Student: The target is a DM2 domain-containing protein from Erythrobacteraceae: MAGKNNALQKPVNVSSELQAVIGVATATRAQVTSKVWEYIKANGLQDSKDKRQINPDAKLGAVVGKDQLSMFKMTAAVSKHLS

The starting nanobody, numbered straight along its chain, is: QVQLQESGGGLVQPGGSLRLSCAASGRIGIIIESSWFRQAPGKEREFVATALWLIGPTFYADSVQGRFTVSRDNAKNTVYLQMNSLKPEDTAVYYCAIGVYDDDGEPYEYWGQGTQVTVSS

In silico complex, binder last:
């Protein structure tokens, strides 16, 4: 019955740049995504006119780039910082 | 390797309701976000609603706030858009999109083919 969920439930290593955002060195992919969103909401990084767009600050920008980007593109950029 | 099938569209009178479904099939790991967009003839595609399933909040376009609700059934890998108090200006083709982590932890985005909603008296 297990099998399928094992990779998604296992912690991954977080890059030093992403650790500055989410505060942990290991987490599952779901936890990483949740913690990034907690950071976004706490720092007001959603665009005021289009809540699907993210305007990175310096810390998040080190992970996802400095330009405005969509939620999915943010998720994709964050995933490159997991190993 | 994932397909999305929208359904539930149709013709409805102003003030009526419809529920759109977006069923995902194939190798689905975890759905992490889902969105609905719409496009009326001669207009650009516009955002309707997004749910961030990992943290809970849902965001709506101002034009649909309070009338539309996004929900899901994880057992069926299906996302829903409940549309109440429909107006003629809601007439459009509605598209769903989902973001996932697949079984190997890789992120992907998938789009459906669209379903027509027509609101007219």
């Amino acid at each position: 019955m297990a099998g399928k969920n094992n990779a998604l439930q296992k912690p991954v290593n977080v890059s030093s740049e992403l650790q500055a955002v989410i505060g942990v060195a290991t987490a599952t992919r779901a936890q990483v995504t949740s913690k990034v969103w907690e950071y976004i909401k706490a720092n007001g990084l959603q665009d005021s006119k289009d809540k699907r767009q993210i305007n990175p600050d310096a810390k998040l920008g080190a992970v996802v780039g400095k330009d405005q980007l969509s939620m999915f593109k943010m998720t994709a950029a964050v995933s490159k910082h997991l190993s | 390797q994932v397909q999305l099938q929208e359904s539930g569209g149709g013709l409805v009178q102003p003030g009526g309701s419809l529920r759109l479904s977006c069923a995902a099939s194939g190798r689905i790991g975890i759905i992490i976000e889902s969105s609905w967009f719409r496009q009326a003839p001669g207009k650009e595609r516009e955002f309707v609603a997004t749910a961030l399933w990992l943290i809970g909040p849902t965001f709506y376009a101002d034009s649909v706030q309070g009338r539309f609700t996004v929900s899901r059934d994880n057992a069926k890998n299906t996302v829903y858009l409940q549309m109440n108090s429909l107006k003629p200006e809601d007439t459009a083709v509605y598209y769903c999109a989902i973001g996932v982590y697949d079984d190997d932890g890789e992120p992907y985005e998938y789009w459906g083919q669209g379903t027509q909603v027509t609101v007219s008296s």

Tutor: Every structure and outcome here is a computed prediction, and no binding was measured.

Student: The first candidate is I55F. The binder's I55, in CDR2, rests against S34 and W37 on a target helix. Does the mutation loosen the binder's hold?

Tutor: Yes, the predicted hold is far weaker. No reliable pose emerges, so there are no new contacts to read. A rigid aromatic ring may be too bulky for the space isoleucine fills beside W37.

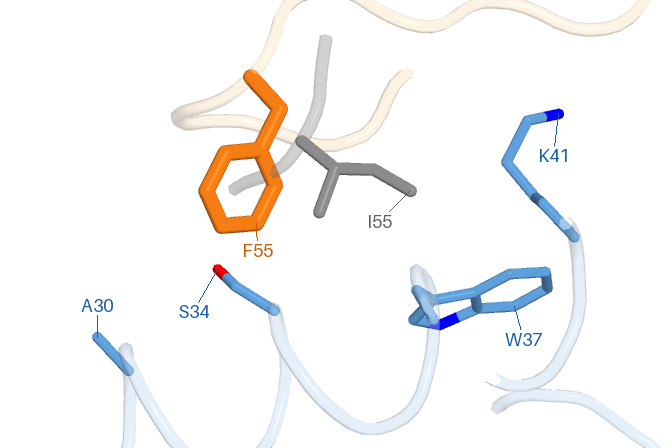
I55F overlaid on the parent's pose near A30, S34, W37 and K41, with the old side chain gray, the new one orange and target residues blue. In every panel, a dashed line is a polar contact in that particular model; the description keeps to bonds found in a majority of the models.

Student: In CDR3, Y101 lies against the target's L8, R29 and T75 and hydrogen-bonds to its T33. Is the Y101F variant a stronger binder?

Tutor: No, it is predicted to be much weaker, again without a trustworthy pose. Phenylalanine keeps the ring but lacks the hydroxyl, so this parent may depend on the bond to T33.

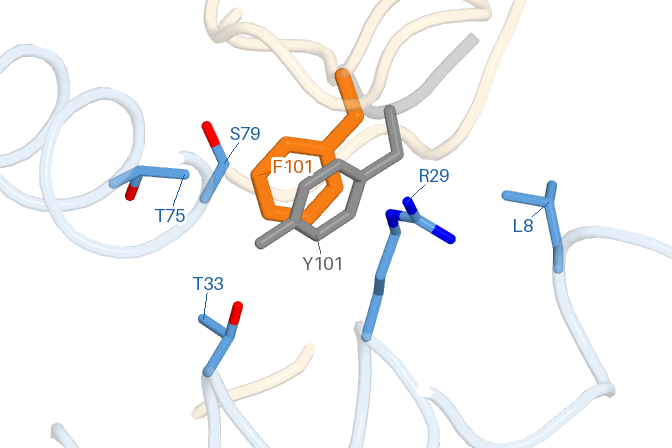
Y101F overlaid on the parent's pose, with target residues L8, R29, T33, T75 and S79.

Student: The binder's L54 contacts the target's A30 and T33, and the backbone of its G105 hydrogen-bonds to R29. Is L54M with G105R an upgrade or a downgrade?

Tutor: A large predicted downgrade, and the binder cannot be placed with confidence. Methionine is floppier than leucine, and arginine brings bulk and positive charge close to R29. Either could be responsible, since they change together.

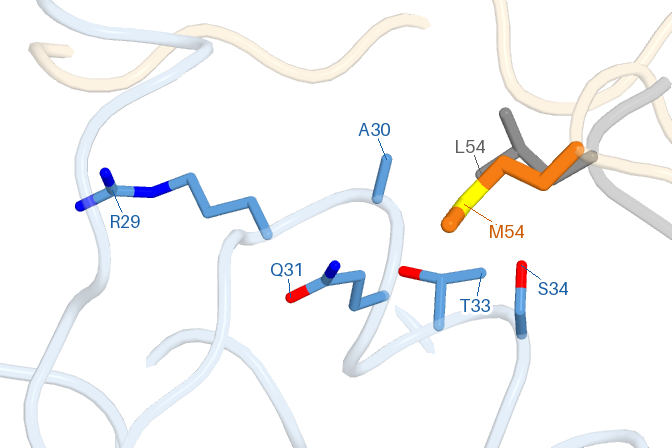
L54M overlaid on the parent's pose, with target residues R29, A30, Q31, T33 and S34.

Student: Next, Y101F is paired with I32F in CDR1, where the isoleucine touches the target's T75. Does the pair help or hurt?

Tutor: It helps in the prediction, and this candidate becomes the parent. F32 reaches the target's F72 as well as T75. F101 keeps only T75 as a close contact, and the binder's T50 loses its contact with R52. Since Y101F alone fares badly, I32F makes the difference here, perhaps because its added packing offsets the missing hydrogen bond. How I32F would do with Y101 is unknown.

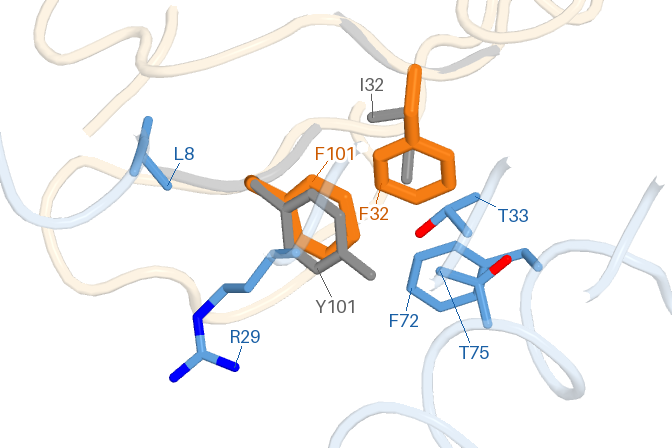
I32F and Y101F, with target residues L8, R29, T33, F72 and T75.

Student: In this parent, CDR3's D103 only grazes the target's N5, A7 and L8. Would you expect D103Q to help the binder engage?

Tutor: Yes, it should help, and it is carried forward. Q103 is just as peripheral, brushing N6, A7 and L8. Elsewhere, the binder's F59 trades the target's Q46 for R52. Nothing in these contacts clearly accounts for the gain.

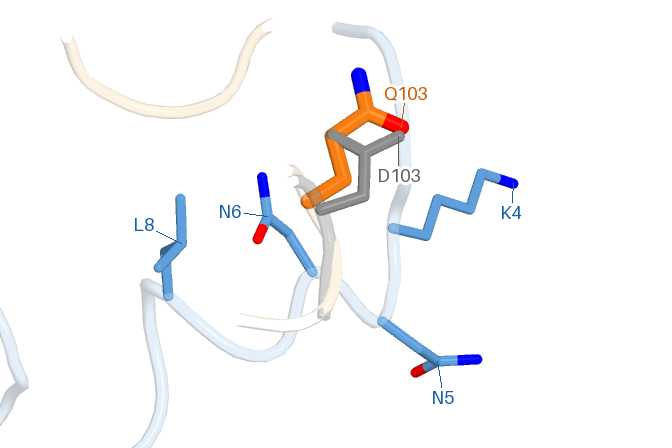
D103Q, with target residues K4, N5, N6 and L8.

Student: Its neighbor D102 makes only glancing contact with the target's L8. Does D102T weaken the hold?

Tutor: No, the predicted hold becomes firmer, and T102 joins the parent. It still only skims L8, so the contacts offer no explanation. A neutral, branched side chain might favor a useful CDR3 shape, but that is conjecture.

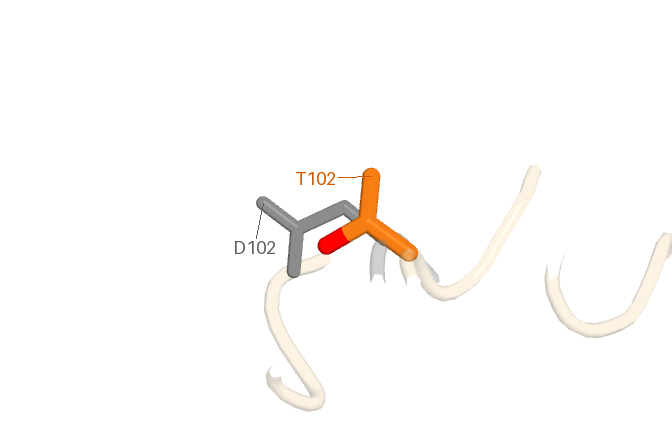
D102T, with no target residue near enough to be drawn.

Student: Back to the binder's G105, with its backbone bond to the target's R29. Does G105Q make a stronger binder?

Tutor: No, a far weaker one by prediction, with no dependable pose. Both candidates that replace this glycine fare badly, and glutamine does so without a charge or a second mutation. The loop probably needs glycine's small size or backbone freedom to reach R29.

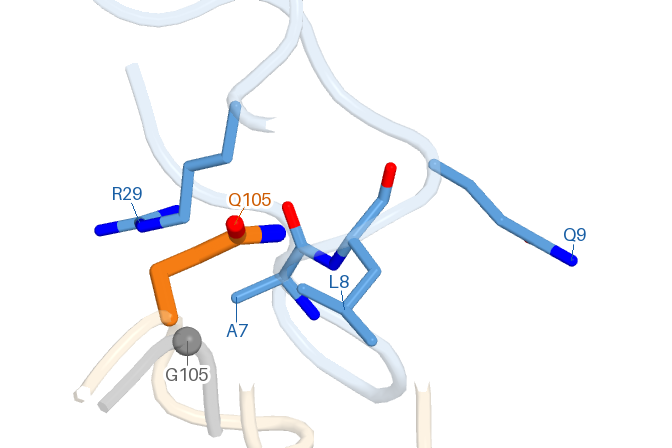
G105Q overlaid on the parent's pose, with target residues A7, L8, Q9 and R29.

Student: Y108, in CDR3, sits at the fringe of the target's F72. Is Y108E an upgrade or a downgrade?

Tutor: Neither; the prediction is a sideways move, and the parent keeps Y108. Glutamate makes the same faint contact with F72. If an acid can replace an aromatic ring, this side chain probably contributes little to the interface.

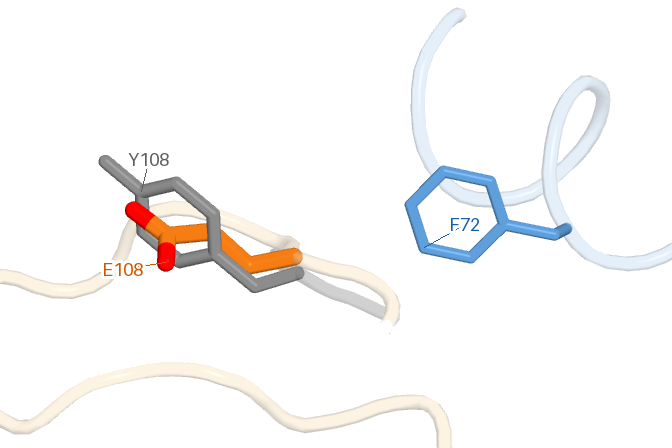
Y108E beside the target's F72.

Student: The binder's E33, in CDR1, lies against the target's M71 and F72. Does E33V help or hurt?

Tutor: It hurts badly in the prediction, leaving no convincing pose. Valine might seem a match for two hydrophobic partners, but it is short and branches near the backbone. Glutamate may supply necessary reach, or its charge may support the local structure.

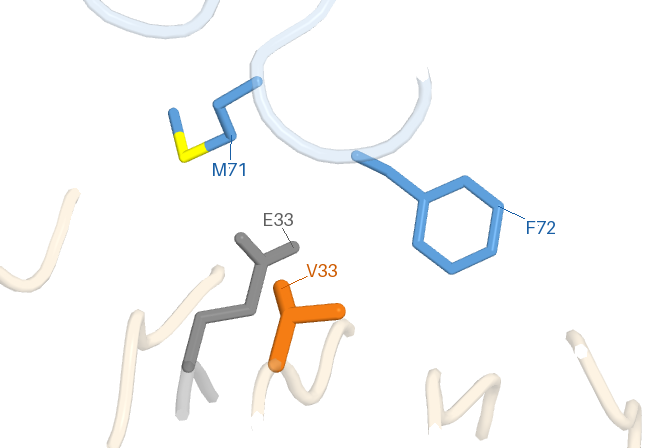
E33V, with target residues M71 and F72.

Student: In CDR2, P57 rests on K41 of the target. Would you expect P57T to help engagement?

Tutor: Yes, it should help, and the parent takes it on. T57 hydrogen-bonds to K41, which proline's side chain cannot do. Some contacts go: the binder's E33 with F72, its F59 with M71, and the backbone bond from its L54 to S34. A polar partner for the lysine, perhaps with a freer backbone, seems to outweigh those losses.

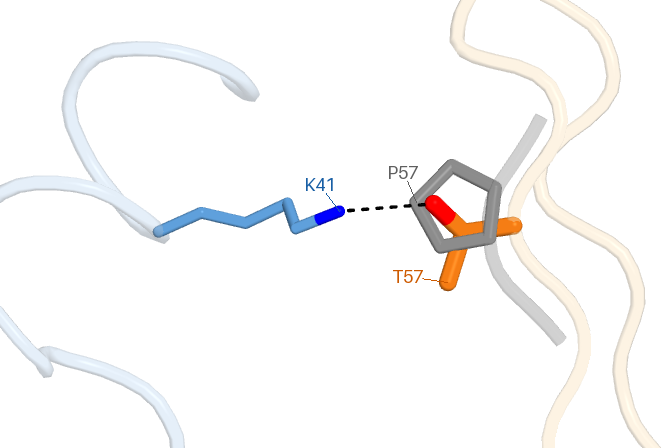
P57T beside the target's K41.

Student: By now the binder's F101 is nestled against the target's L8, R29 and T75. Does F101I reduce the hold?

Tutor: Yes, the predicted hold drops sharply. I101 retains L8 and R29 but loses T75. Being hydrophobic is apparently not enough here: the site seems to need a ring long enough to span all three.

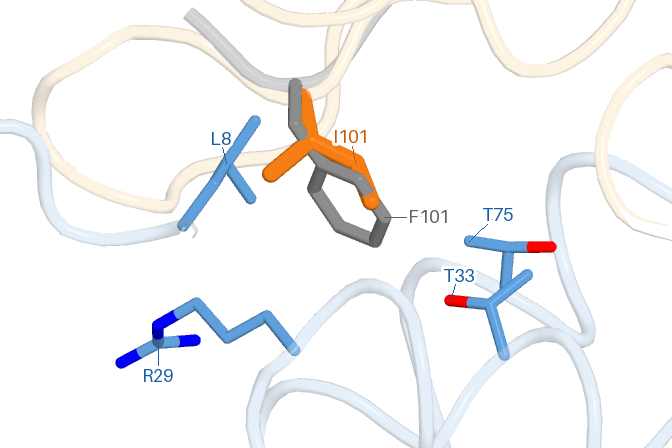
F101I, with target residues L8, R29, T33 and T75.

Student: The binder's Q103 lightly brushes the target from N5 to L8. Is the reversion, Q103D, a stronger binder?

Tutor: No, it is predicted to bind about as well, so Q103 stays. Aspartate still grazes N6, A7 and L8. Glutamine's earlier advantage does not reappear with T102 and T57 present, so it may depend on context and is a poor basis for a rule.

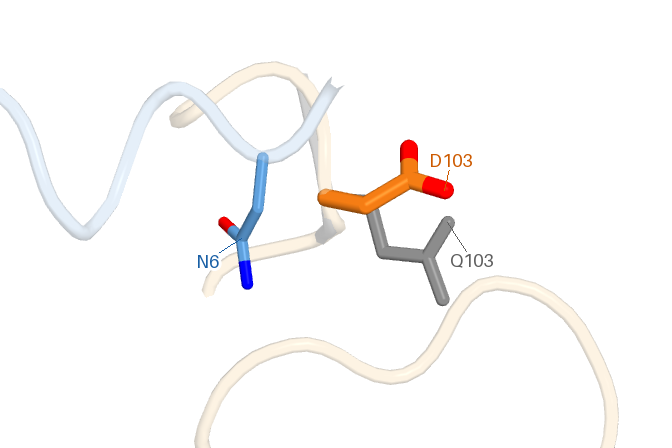
Q103D beside the target's N6.

Student: The binder's S35 scarcely reaches the target's M71, while its L52, in CDR2, sits against W37 and M71. Is S35V with L52F an upgrade or a downgrade?

Tutor: A steep predicted downgrade, despite some added contacts. V35 meets the target's R52, and F52 adds T33 to W37 and M71. The binder's E33 regains F72, but P107 loses it, and F59 shifts from R52 to Q46. The extra bulk may change how the binder sits, though this pair cannot show which mutation is responsible.

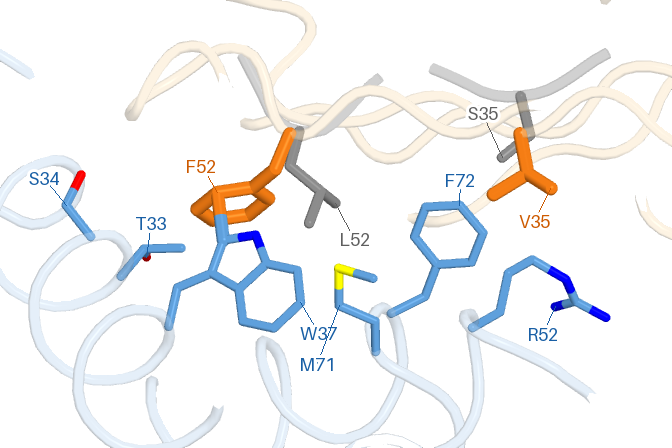
S35V and L52F, with target residues T33, S34, W37, R52, M71 and F72.

Student: Then take L52F alone, replacing that leucine against W37 and M71. Does it help or hurt?

Tutor: It is predicted to hurt greatly, even without S35V. F52 touches the same two residues, but the binder's F37 and F59 both lose the target's R52, and its T50 loses M71. The larger ring plausibly props the neighboring surface away from the target.

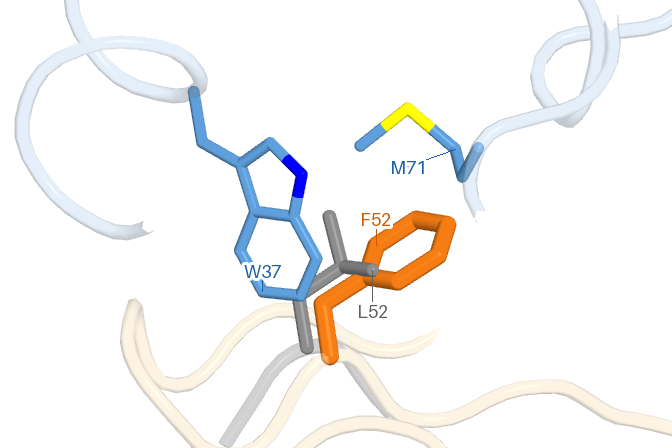
L52F, with target residues W37 and M71.

Student: The binder's F59 leans on the target's loop residues K51 and R52. Would you expect F59Y to help engagement?

Tutor: No, predicted engagement seems unaffected, and F59 is kept. Tyrosine holds on to K51 and gains a hydrogen bond to Q46, but gives up R52. The two changes may roughly cancel, so a new hydrogen bond is no guarantee of improvement.

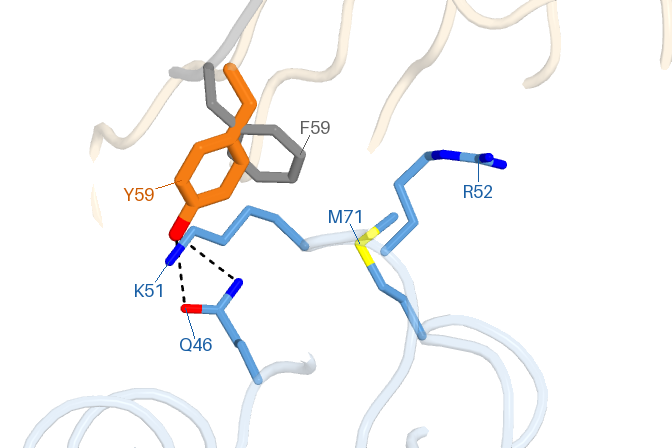
F59Y, with target residues Q46, K51, R52 and M71.

Student: Back at the binder's Y108, on the edge of the target's F72, does Y108H loosen the hold?

Tutor: No, the predicted hold is essentially unchanged, as is the parent. Histidine also only skims F72. Three quite different side chains behave alike here, which fits a position with little role in binding.

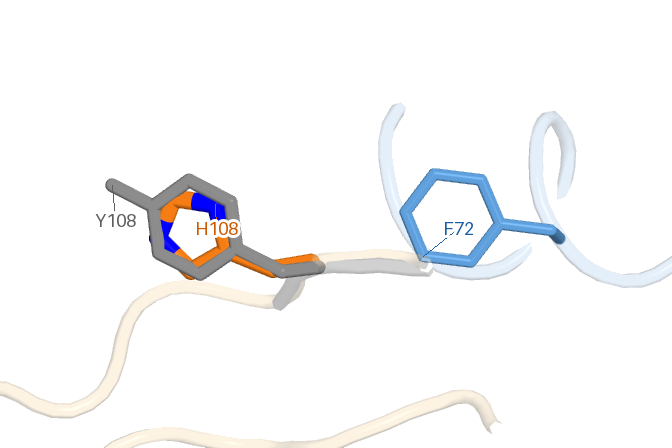
Y108H beside the target's F72.

Student: And L52R, again at the binder's leucine against the target's W37 and M71: is that a stronger binder?

Tutor: No, it is predicted to be far weaker. Arginine still meets W37 and M71, but the binder's P107 loses both F72 and A76. Burying a charge there is probably costly. Since neutral phenylalanine also fares badly, the shared problem is likely size or shape.

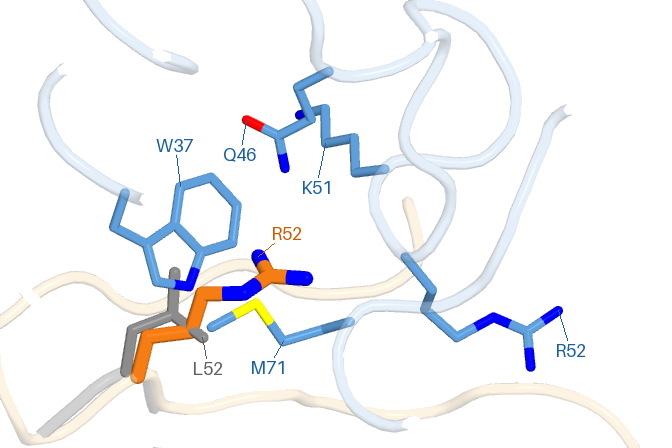
L52R, with target residues W37, Q46, K51, R52 and M71.

Student: Which design comes out best overall?

Tutor: The one carrying I32F, P57T, Y101F, D102T and D103Q. It is predicted to bind far better than the start, with a confidently modelled interface: QVQLQESGGGLVQPGGSLRLSCAASGRIGIIFESSWFRQAPGKEREFVATALWLIGTTFYADSVQGRFTVSRDNAKNTVYLQMNSLKPEDTAVYYCAIGVFTQDGEPYEYWGQGTQVTVSS

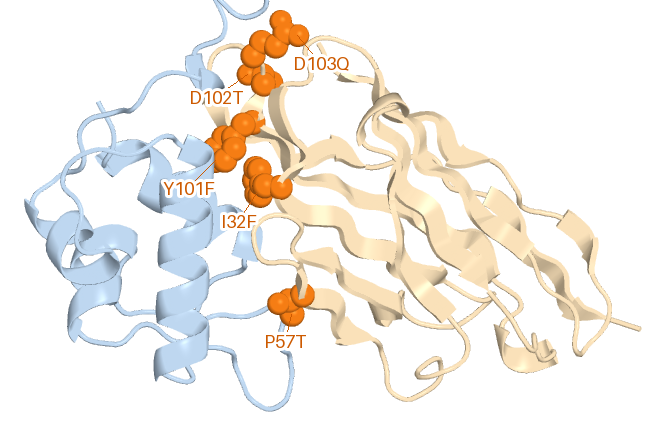
The final complex, with the target pale blue, the binder pale orange and the side chains that differ from the start as orange spheres.

Student: So what does this target want from a binder?

Tutor: The predictions favor closely fitted, mostly hydrophobic contact with its helices. On the binder, that means leucine at 52 against W37 and M71, isoleucine at 55 against S34 and W37, and aromatic rings at 32, against F72 and T75, and at 101, across L8, R29 and T75. Phenylalanine at 101 is favored only alongside F32. The predictions also favor glycine at 105 for the backbone bond to R29, glutamate at 33 beside M71, and threonine at 57 to hydrogen-bond with K41.

Around these, the binder's I30 covers L8, L54 meets A30 and T33, P107 and E109 lie on F72, and F37, F47 and F59 gather at the target's R52, though these contacts say less about which side chains are required. Position 59 accepts either phenylalanine or tyrosine. At the rim, threonine is favored at 102 for unclear reasons, while 103 and 108 look tolerant.

The changes to avoid, by these predictions, are larger side chains at 52 or 55, replacing G105, shortening E33 to valine, and swapping the ring at 101 for isoleucine.